# Substitutions in a nanobody directed at a Dorea acyl carrier-related protein

The target is the peptide maturation system acyl carrier-related protein from Dorea, possibly one domain of it: MEIEKKLEDIFRYVGIDFGVNEKLRGENLLGIKIGLKARDLLIIYLKIEKMFKIKIPEKAIVNGEFNTYWSILNIIKNEKGIK

The starting binder is a 126-residue nanobody: QVQLQESGGGLVQAGGSLTLSCAVSGLRFITYVIGWFRQAPGKEREFVAAITVFLGNTYYTDSVKGRFTISRDNAKNTVFLQMNSLKPEDTAVYYCAAGSLLGKPPEPRPDYYDYWGQGTQVTVSS

Predicted structure:
């Protein structure tokens, strides 16, 4: 899907290829298996807002929903109004 | 215009507590690291604590671990430093500072931080 491809491109910018490593899509981005840092997640956050022209709710950050490929994809779909 | 405004300093007896506040305006708060530094007379400014606003990760110098707690309130663009079990050696001017998390990797050094408050005096008497 177009959204997934764009999200995969954003993650490649910080060094993670979820197109190749599909089993990692459910792993915590800050966890040992992926090892991203807070700076990387902030970069992803800003690139997502620019790419998809959305505003990610701060509630999602505070509630820990910005933590896996799948959870981030769900945030994007929800903000764009896509099922 | 970026402004950092410290408050909450004062005189307290050893073993006492104070809470410092740093109100931040003129920048996109969530993209910053907010740090506390302190400077005693005749000494260099030293790192105390920092928090990443985005995810709330905290960092402390060893001498304050277990006694100081840094926190943030994103709705108020404010960072707090709760200081417990204060000692005379904690006496200093405390500065809050802001450095962009997007710029370079955060470091516990003054040259990482781009913006500084005016400082607030903390005096701990024996």
């Amino acid at each position: 899907m177009e959204i997934e491809k764009k999200l995969e491109d954003i993650f490649r910018y910080v060094g993670i290829d979820f197109g190749v490593n599909e089993k990692l899509r459910g792993e915590n981005l800050l966890g040992i298996k992926i090892g991203l840092k807070a700076r990387d997640l902030l970069i992803i956050y800003l690139k997502i807002e620019k790419m998809f022209k959305i505003k990610i709710p701060e509630k999602a950050i505070v509630n820990g929903e910005f933590n896996t490929y799948w959870s981030i994809l769900n945030i994007i779909k929800n903000e764009k109004g896509i099922k | 215009q970026v402004q950092l405004q410290e408050s909450g300093g004062g005189l307290v007896q050893a073993g006492g507590s104070l809470t410092l506040s740093c109100a931040v305006s003129g920048l996109r708060f969530i993209t910053y690291v907010i740090g506390w530094f302190r400077q005693a007379p005749g000494k260099e400014r030293e790192f105390v604590a920092a928090i990443t606003v985005f995810l709330g990760n905290t960092y402390y110098t060893d001498s304050v671990k277990g006694r100081f707690t840094i926190s943030r309130d994103n709705a108020k663009n404010t960072v707090f430093l709760q200081m417990n079990s204060l000692k005379p050696e904690d006496t200093a001017v405390y500065y809050c500072a802001a450095g962009s998390l997007l710029g370079k990797p955060p470091e516990p050094r003054p040259d990482y931080y781009d913006y500084w408050g005016q400082g607030t005096q903390v005096t701990v008497s024996s």

The site is mostly helical. Target Ala38, Leu41, Leu42, Tyr45, Leu46, Ile61 and the loop residue Phe66 form a largely hydrophobic surface, accompanied by the charged Arg39, Glu49 and Glu58. Numbering is sequential along each chain and follows no antibody scheme.

All structures and binding effects described here are computed rather than measured. Each mutant is made from the current lead, initially the starting design, and compared with it.

## The CDR loops and the hydrophobic surface

The first mutant combines Arg28Tyr in CDR1 with Phe54Pro in CDR2. Arg28 forms a salt bridge with target Glu49 while lying near the like-charged target Lys55, and Phe54 rests against target Leu41, Leu42, Tyr45, Ile61 and Phe66. On the computed evidence, the pair is a large loss for binding. The mutant cannot be placed reliably on the target. Losing the charge or the aromatic ring could be responsible, as could proline's constraint on the backbone.

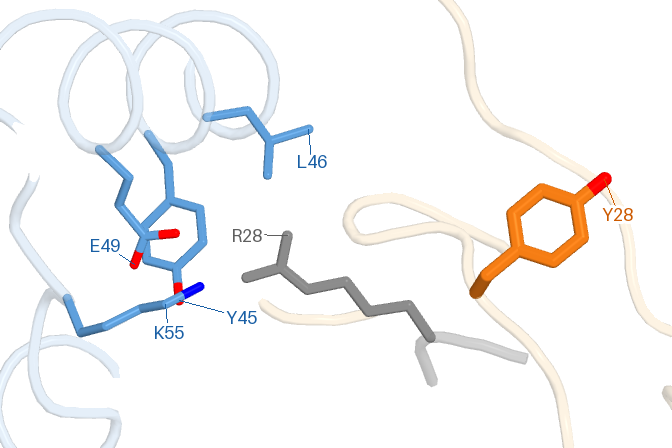
Arg28Tyr is overlaid on the earlier pose, with the old side chain gray, the new one orange, and target Tyr45, Leu46, Glu49 and Lys55 blue. Dashes in these pictures mark polar contacts in a single prediction; a bond that most other predictions lack is treated as absent in the text.

Phe54Trp enlarges the same ring and comes with Leu101Ile in CDR3, where Leu101 touches target Leu42 and makes a backbone hydrogen bond to target Arg39. As far as predicted binding goes, the combination is strongly detrimental. No dependable pose emerges. Both substitutions keep hydrophobic character, which suggests that shape matters at one or both positions.

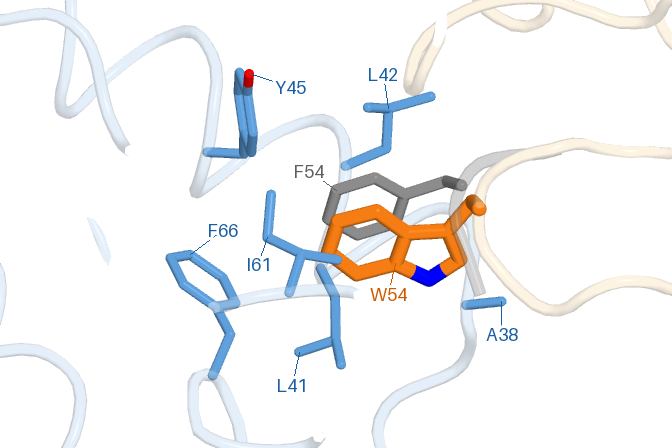
Phe54Trp is shown with target Ala38, Leu41, Leu42, Tyr45, Ile61 and Phe66.

Leu55Lys in CDR2 and Gly103Tyr in CDR3 replace a leucine lying against target Ala38 and a glycine that grazes target Arg39. The model suggests that they leave affinity much lower than before. The new contacts are uncertain, but a charge beside a nonpolar surface and a bulky ring in place of glycine are both plausible costs.

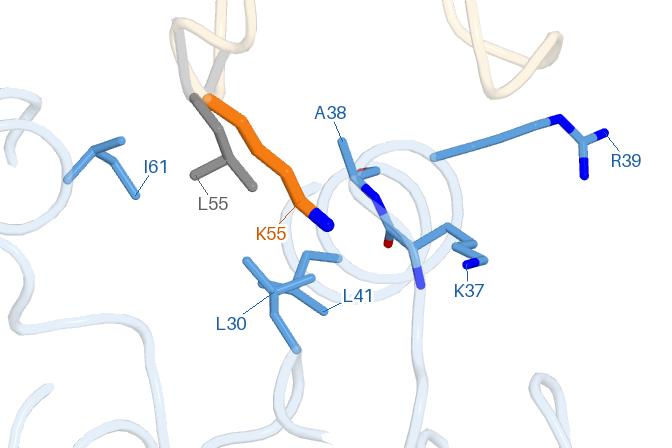
Leu55Lys is overlaid on the earlier pose near target Leu30, Ala38, Arg39 and Leu41.

Ile30Val shortens a CDR1 residue that brushes target Leu42, Tyr45 and Glu58, while Leu101Thr replaces the leucine beside target Arg39 and Leu42. This mutant is predicted to bind less strongly than the current lead. Its position on the target is unresolved. Both substitutions remove hydrophobic surface, and either may account for the decline.

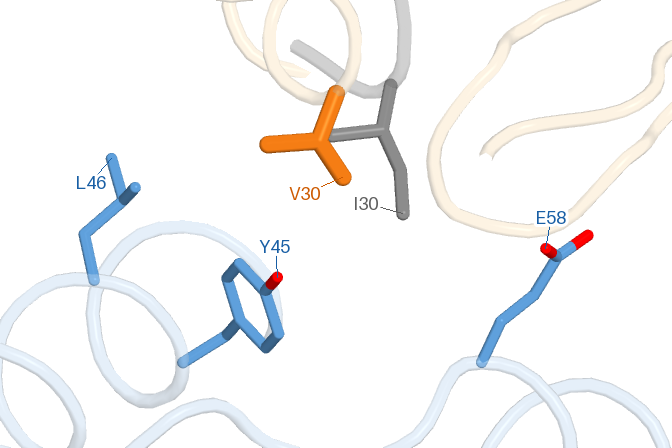
Ile30Val is shown with target Tyr45, Leu46 and Glu58.

Gly103Thr alone alters the glycine at the edge of target Arg39. From the prediction, it would seem to leave affinity about where it was. Threonine makes the same marginal contact, and binder Phe54 loses its contact with target Phe66. Position 103 appears peripheral enough to accept a small side chain, but the substitution is not kept.

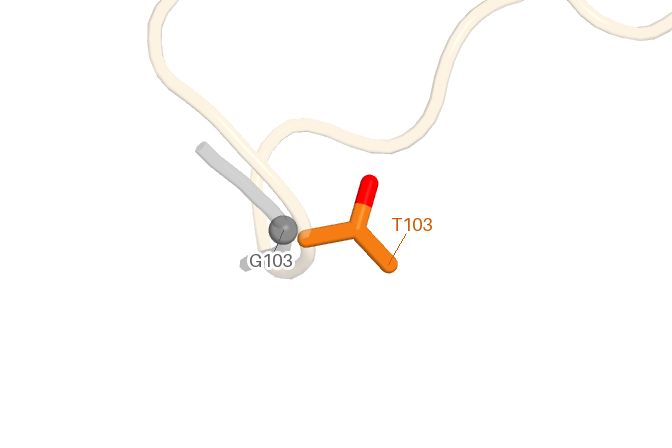
Gly103Thr is shown with no target residue close enough to be drawn.

Leu101Arg introduces a positive charge where leucine meets target Leu42 and Arg39. It is expected to weaken binding. The model gives no reliable arrangement, but arginine probably suits neither the nonpolar leucine nor the like-charged arginine of the target.

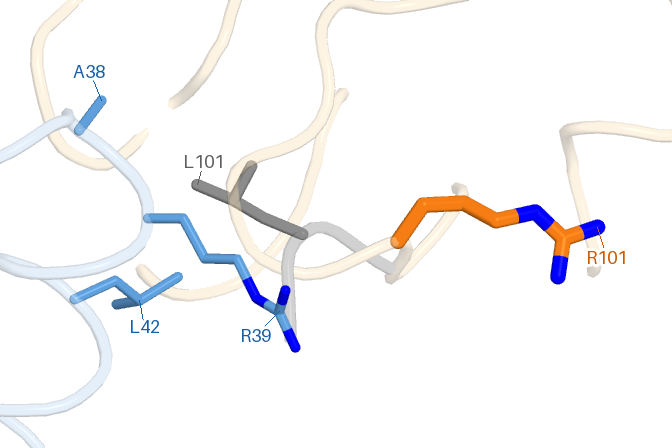
Leu101Arg is shown with target Ala38, Arg39 and Leu42.

## CDR1 and CDR2 along the helix from target Ala38 to Tyr45

Thr31Ser removes a methyl group from a CDR1 residue resting on target Leu42, and Leu55Phe enlarges the residue against target Ala38. By the model's account, the pair is a loss for binding. The pose is indeterminate, so reduced packing at 31 cannot be distinguished from possible crowding at 55.

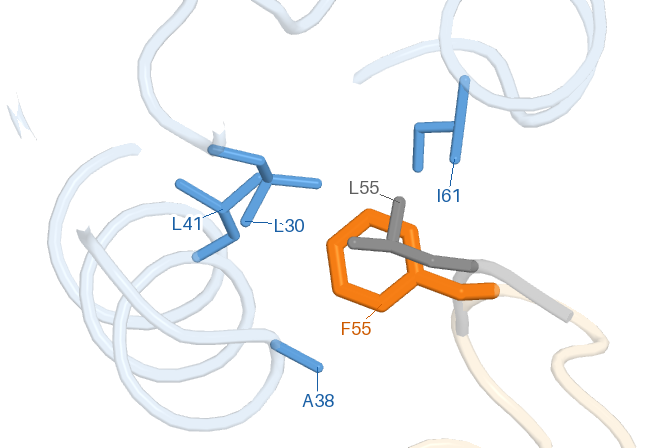
Leu55Phe is shown with target Leu30, Ala38, Leu41 and Ile61.

Ile30His puts a polar ring where isoleucine lightly touches target Leu42, Tyr45 and Glu58. For computed binding, it is strongly detrimental. No trustworthy pose results, and the slight original contacts do not explain so large an effect.

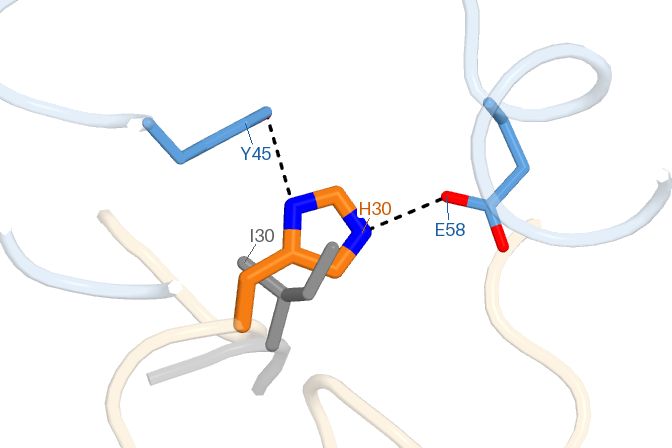
Ile30His is shown with target Tyr45 and Glu58.

Phe54Leu replaces the ring that spans target Leu41, Leu42, Tyr45, Ile61 and Phe66. The model suggests that affinity stays about where it was. Leucine retains only target Leu42 and Tyr45, while binder Leu101 gains contact with target Ala38, which may offset the smaller footprint. The current lead keeps phenylalanine.

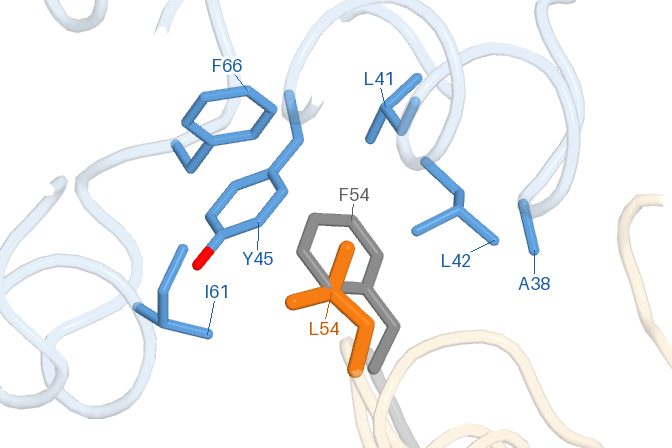
Phe54Leu is shown with target Ala38, Leu41, Leu42, Tyr45, Ile61 and Phe66.

Asn57Met in CDR2 is paired with Gly103Thr, changing residues that just reach target Ala38 and Arg39, respectively. The mutant is predicted to bind more strongly than the current lead, and both substitutions are carried forward. Both contacts remain marginal and do not explain the gain. Because Gly103Thr alone is neutral, Met57 is the likelier contributor, by itself or together with the threonine.

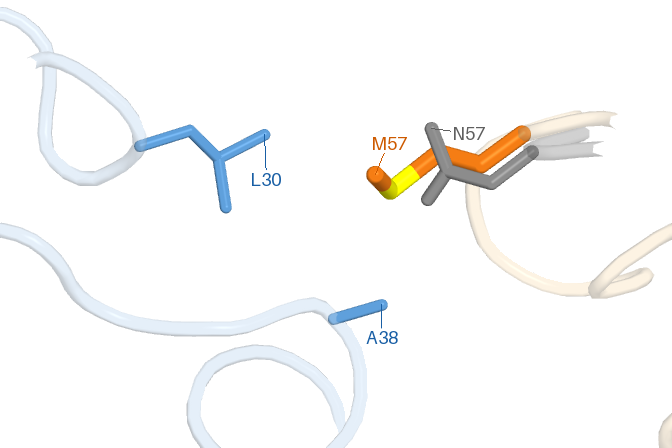
Asn57Met is shown with target Leu30 and Ala38.

Ile30Lys places a long, charged side chain where isoleucine now skims target Leu42 and Tyr45. It would seem to leave modelled affinity about unchanged, and it is not kept. Lys30 lies against target Tyr45, hydrogen-bonds to it and forms a salt bridge with target Glu58. Meanwhile, binder Arg28 loses both its salt bridge with target Glu49 and its proximity to target Lys55, so the gains and losses may cancel.

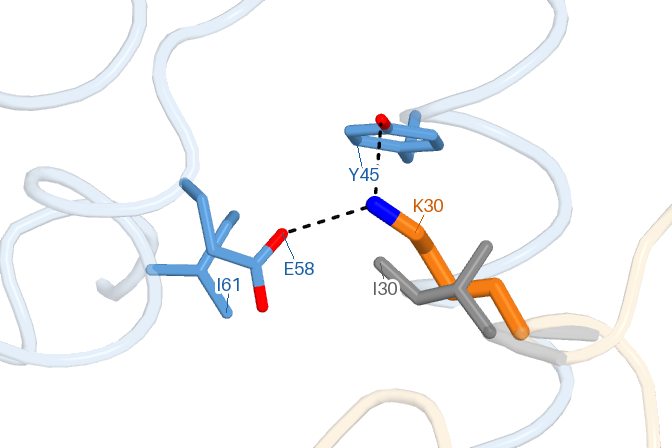
Ile30Lys is shown with target Tyr45, Glu58 and Ile61.

## Around target Ala38, Arg39 and Tyr45

Ile30His is next combined with Leu101Pro. Ile30 grazes target Leu42 and Tyr45, while Leu101 now sits against target Ala38, Arg39 and Leu42 and retains its backbone hydrogen bond. The pair is expected to weaken binding greatly. The complex cannot be modelled with confidence. Proline lacks an amide hydrogen and may disturb the backbone bonding, but Ile30His alone already carries a large penalty in the starting design.

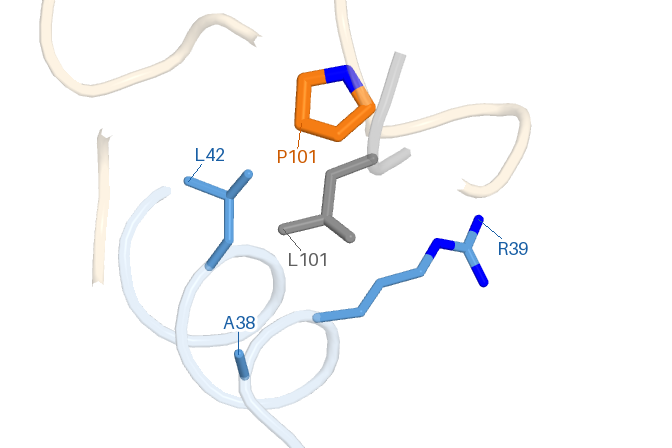
Leu101Pro is shown with target Ala38, Arg39 and Leu42.

Thr52Ile changes a CDR2 residue that has no consistent contact with the target. On the computed evidence, it is a large gain for binding, and the mutant becomes the current lead. Ile52 settles against target Ala38, and binder Arg28 is no longer close to target Lys55. Isoleucine keeps threonine's branched shape but is larger and nonpolar, which probably lets it cover the alanine's methyl group.

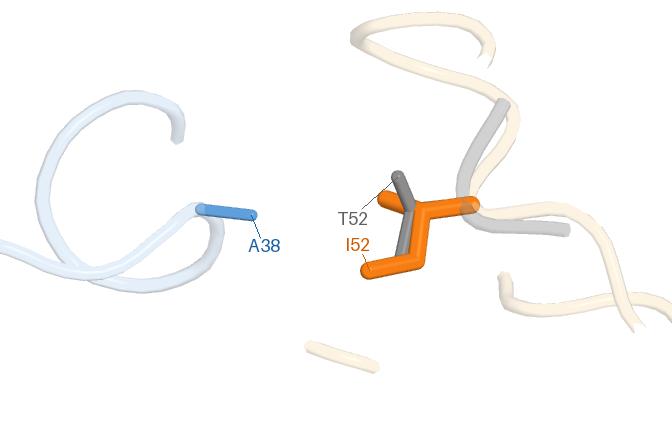
Thr52Ile is shown with target Ala38.

Phe54Leu and Leu101Ile together alter the ring on the hydrophobic surface and the leucine against target Ala38, Arg39 and Leu42. As far as predicted binding goes, they are strongly detrimental. No reliable contacts can be read. The earlier tolerance of Phe54Leu points toward Ile101, which branches closer to the backbone than leucine, although the background differs and Leu101Ile is not tested alone.

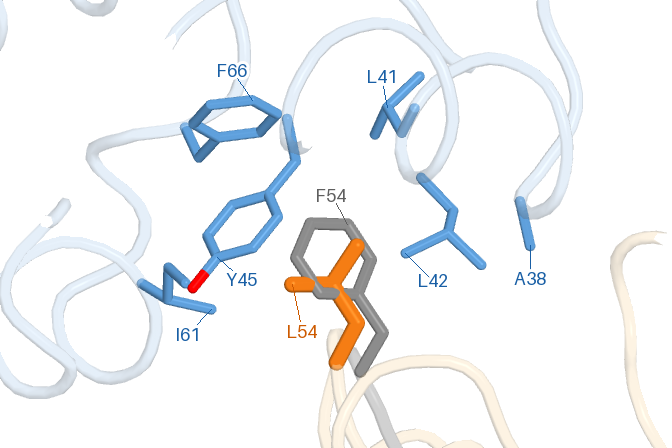
Phe54Leu is shown among target Leu41, Leu42, Tyr45, Ile61 and Phe66.

Ile30Lys is paired with the reversion Thr103Gly. In the current lead, Ile30 rests on target Tyr45 and Thr103 only brushes target Arg39. The model suggests that the pair leaves affinity higher than before, and both substitutions are kept. Lys30 preserves the packing on Tyr45 and adds a hydrogen bond to it, while Gly103 stays marginal. The added bond may help, but Ile30Lys alone is neutral in an earlier background, so neither substitution can take sole credit.

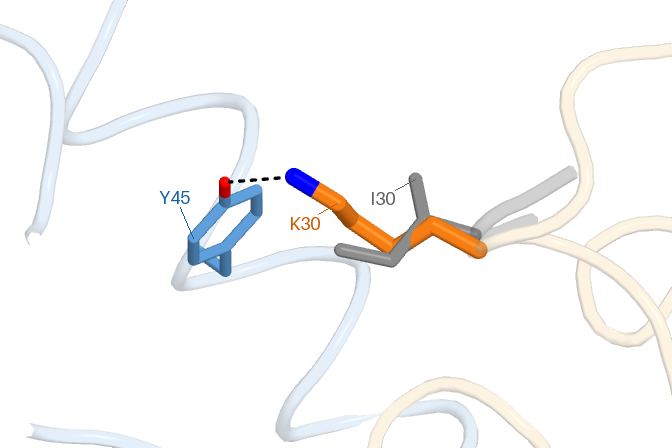
Ile30Lys is shown with target Tyr45.

Arg28Gln is combined with Leu102His in CDR3. Arg28 now only grazes target Leu46 and Glu49, whereas Leu102 lies against target Leu42 and Leu46 and makes a backbone hydrogen bond to target Arg39. The mutant is predicted to bind far less strongly than the current lead. Gln28 has no consistent contact, and His102 keeps only a faint one with target Arg39. The lost packing and hydrogen bond at 102 are the likelier cause, though the substitutions are not separated.

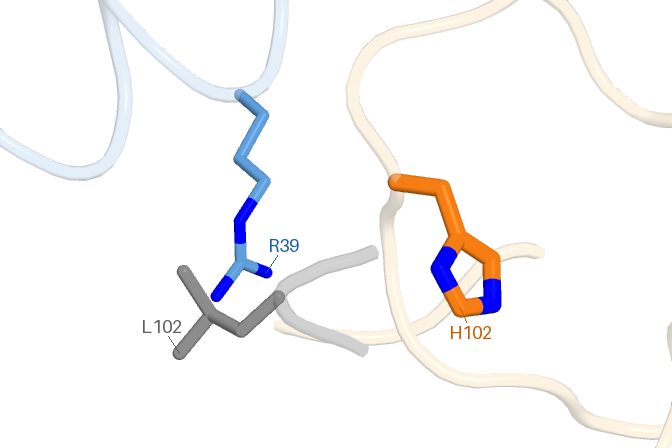
Leu102His is shown with target Arg39, with the old binder overlaid on the new pose.

## The assembled interface

The best design overall carries Ile30Lys, Thr52Ile and Asn57Met: QVQLQESGGGLVQAGGSLTLSCAVSGLRFKTYVIGWFRQAPGKEREFVAAIIVFLGMTYYTDSVKGRFTISRDNAKNTVFLQMNSLKPEDTAVYYCAAGSLLGKPPEPRPDYYDYWGQGTQVTVSS

It is predicted to bind far better than the starting design, and its interface is modelled with confidence. Alongside the CDR contacts, binder framework residue Asn74 touches and hydrogen-bonds to target Glu58.

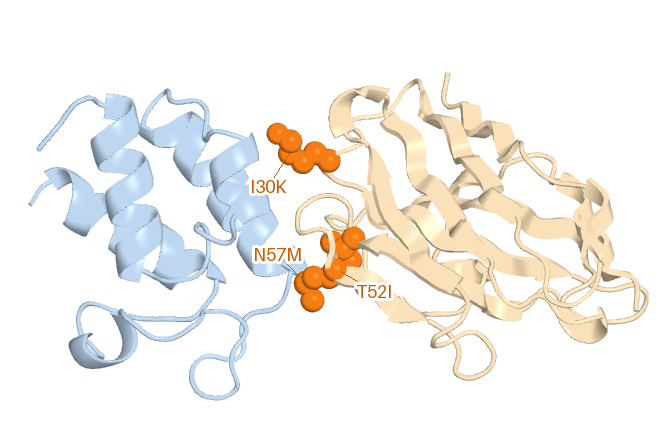
The final complex is shown with the target pale blue, the binder pale orange and the side chains that differ from the start as orange spheres.

The predictions favor a binder that covers the hydrophobic helical surface with closely fitting nonpolar side chains. In CDR2, this means isoleucine at 52 against target Ala38, the clearest single gain, and leucine at 55 against target Ala38 and Leu41. Phenylalanine at 54 gives broad coverage, although leucine is tolerated in the starting design, and methionine at 57 probably helps. In CDR3, leucines at 101 and 102 cover target Leu42 and make backbone hydrogen bonds to target Arg39. In CDR1, Thr31 meets target Leu42, and Lys30 offers target Tyr45 both packing and a hydrogen bond. Binder position 103 accepts glycine or threonine.

The predictions disfavor histidine at binder position 30 and arginine at 101. With less certainty, because the evidence comes from paired substitutions, they also disfavor proline or tryptophan at 54, lysine or phenylalanine at 55, isoleucine, threonine or proline at 101, and histidine at 102.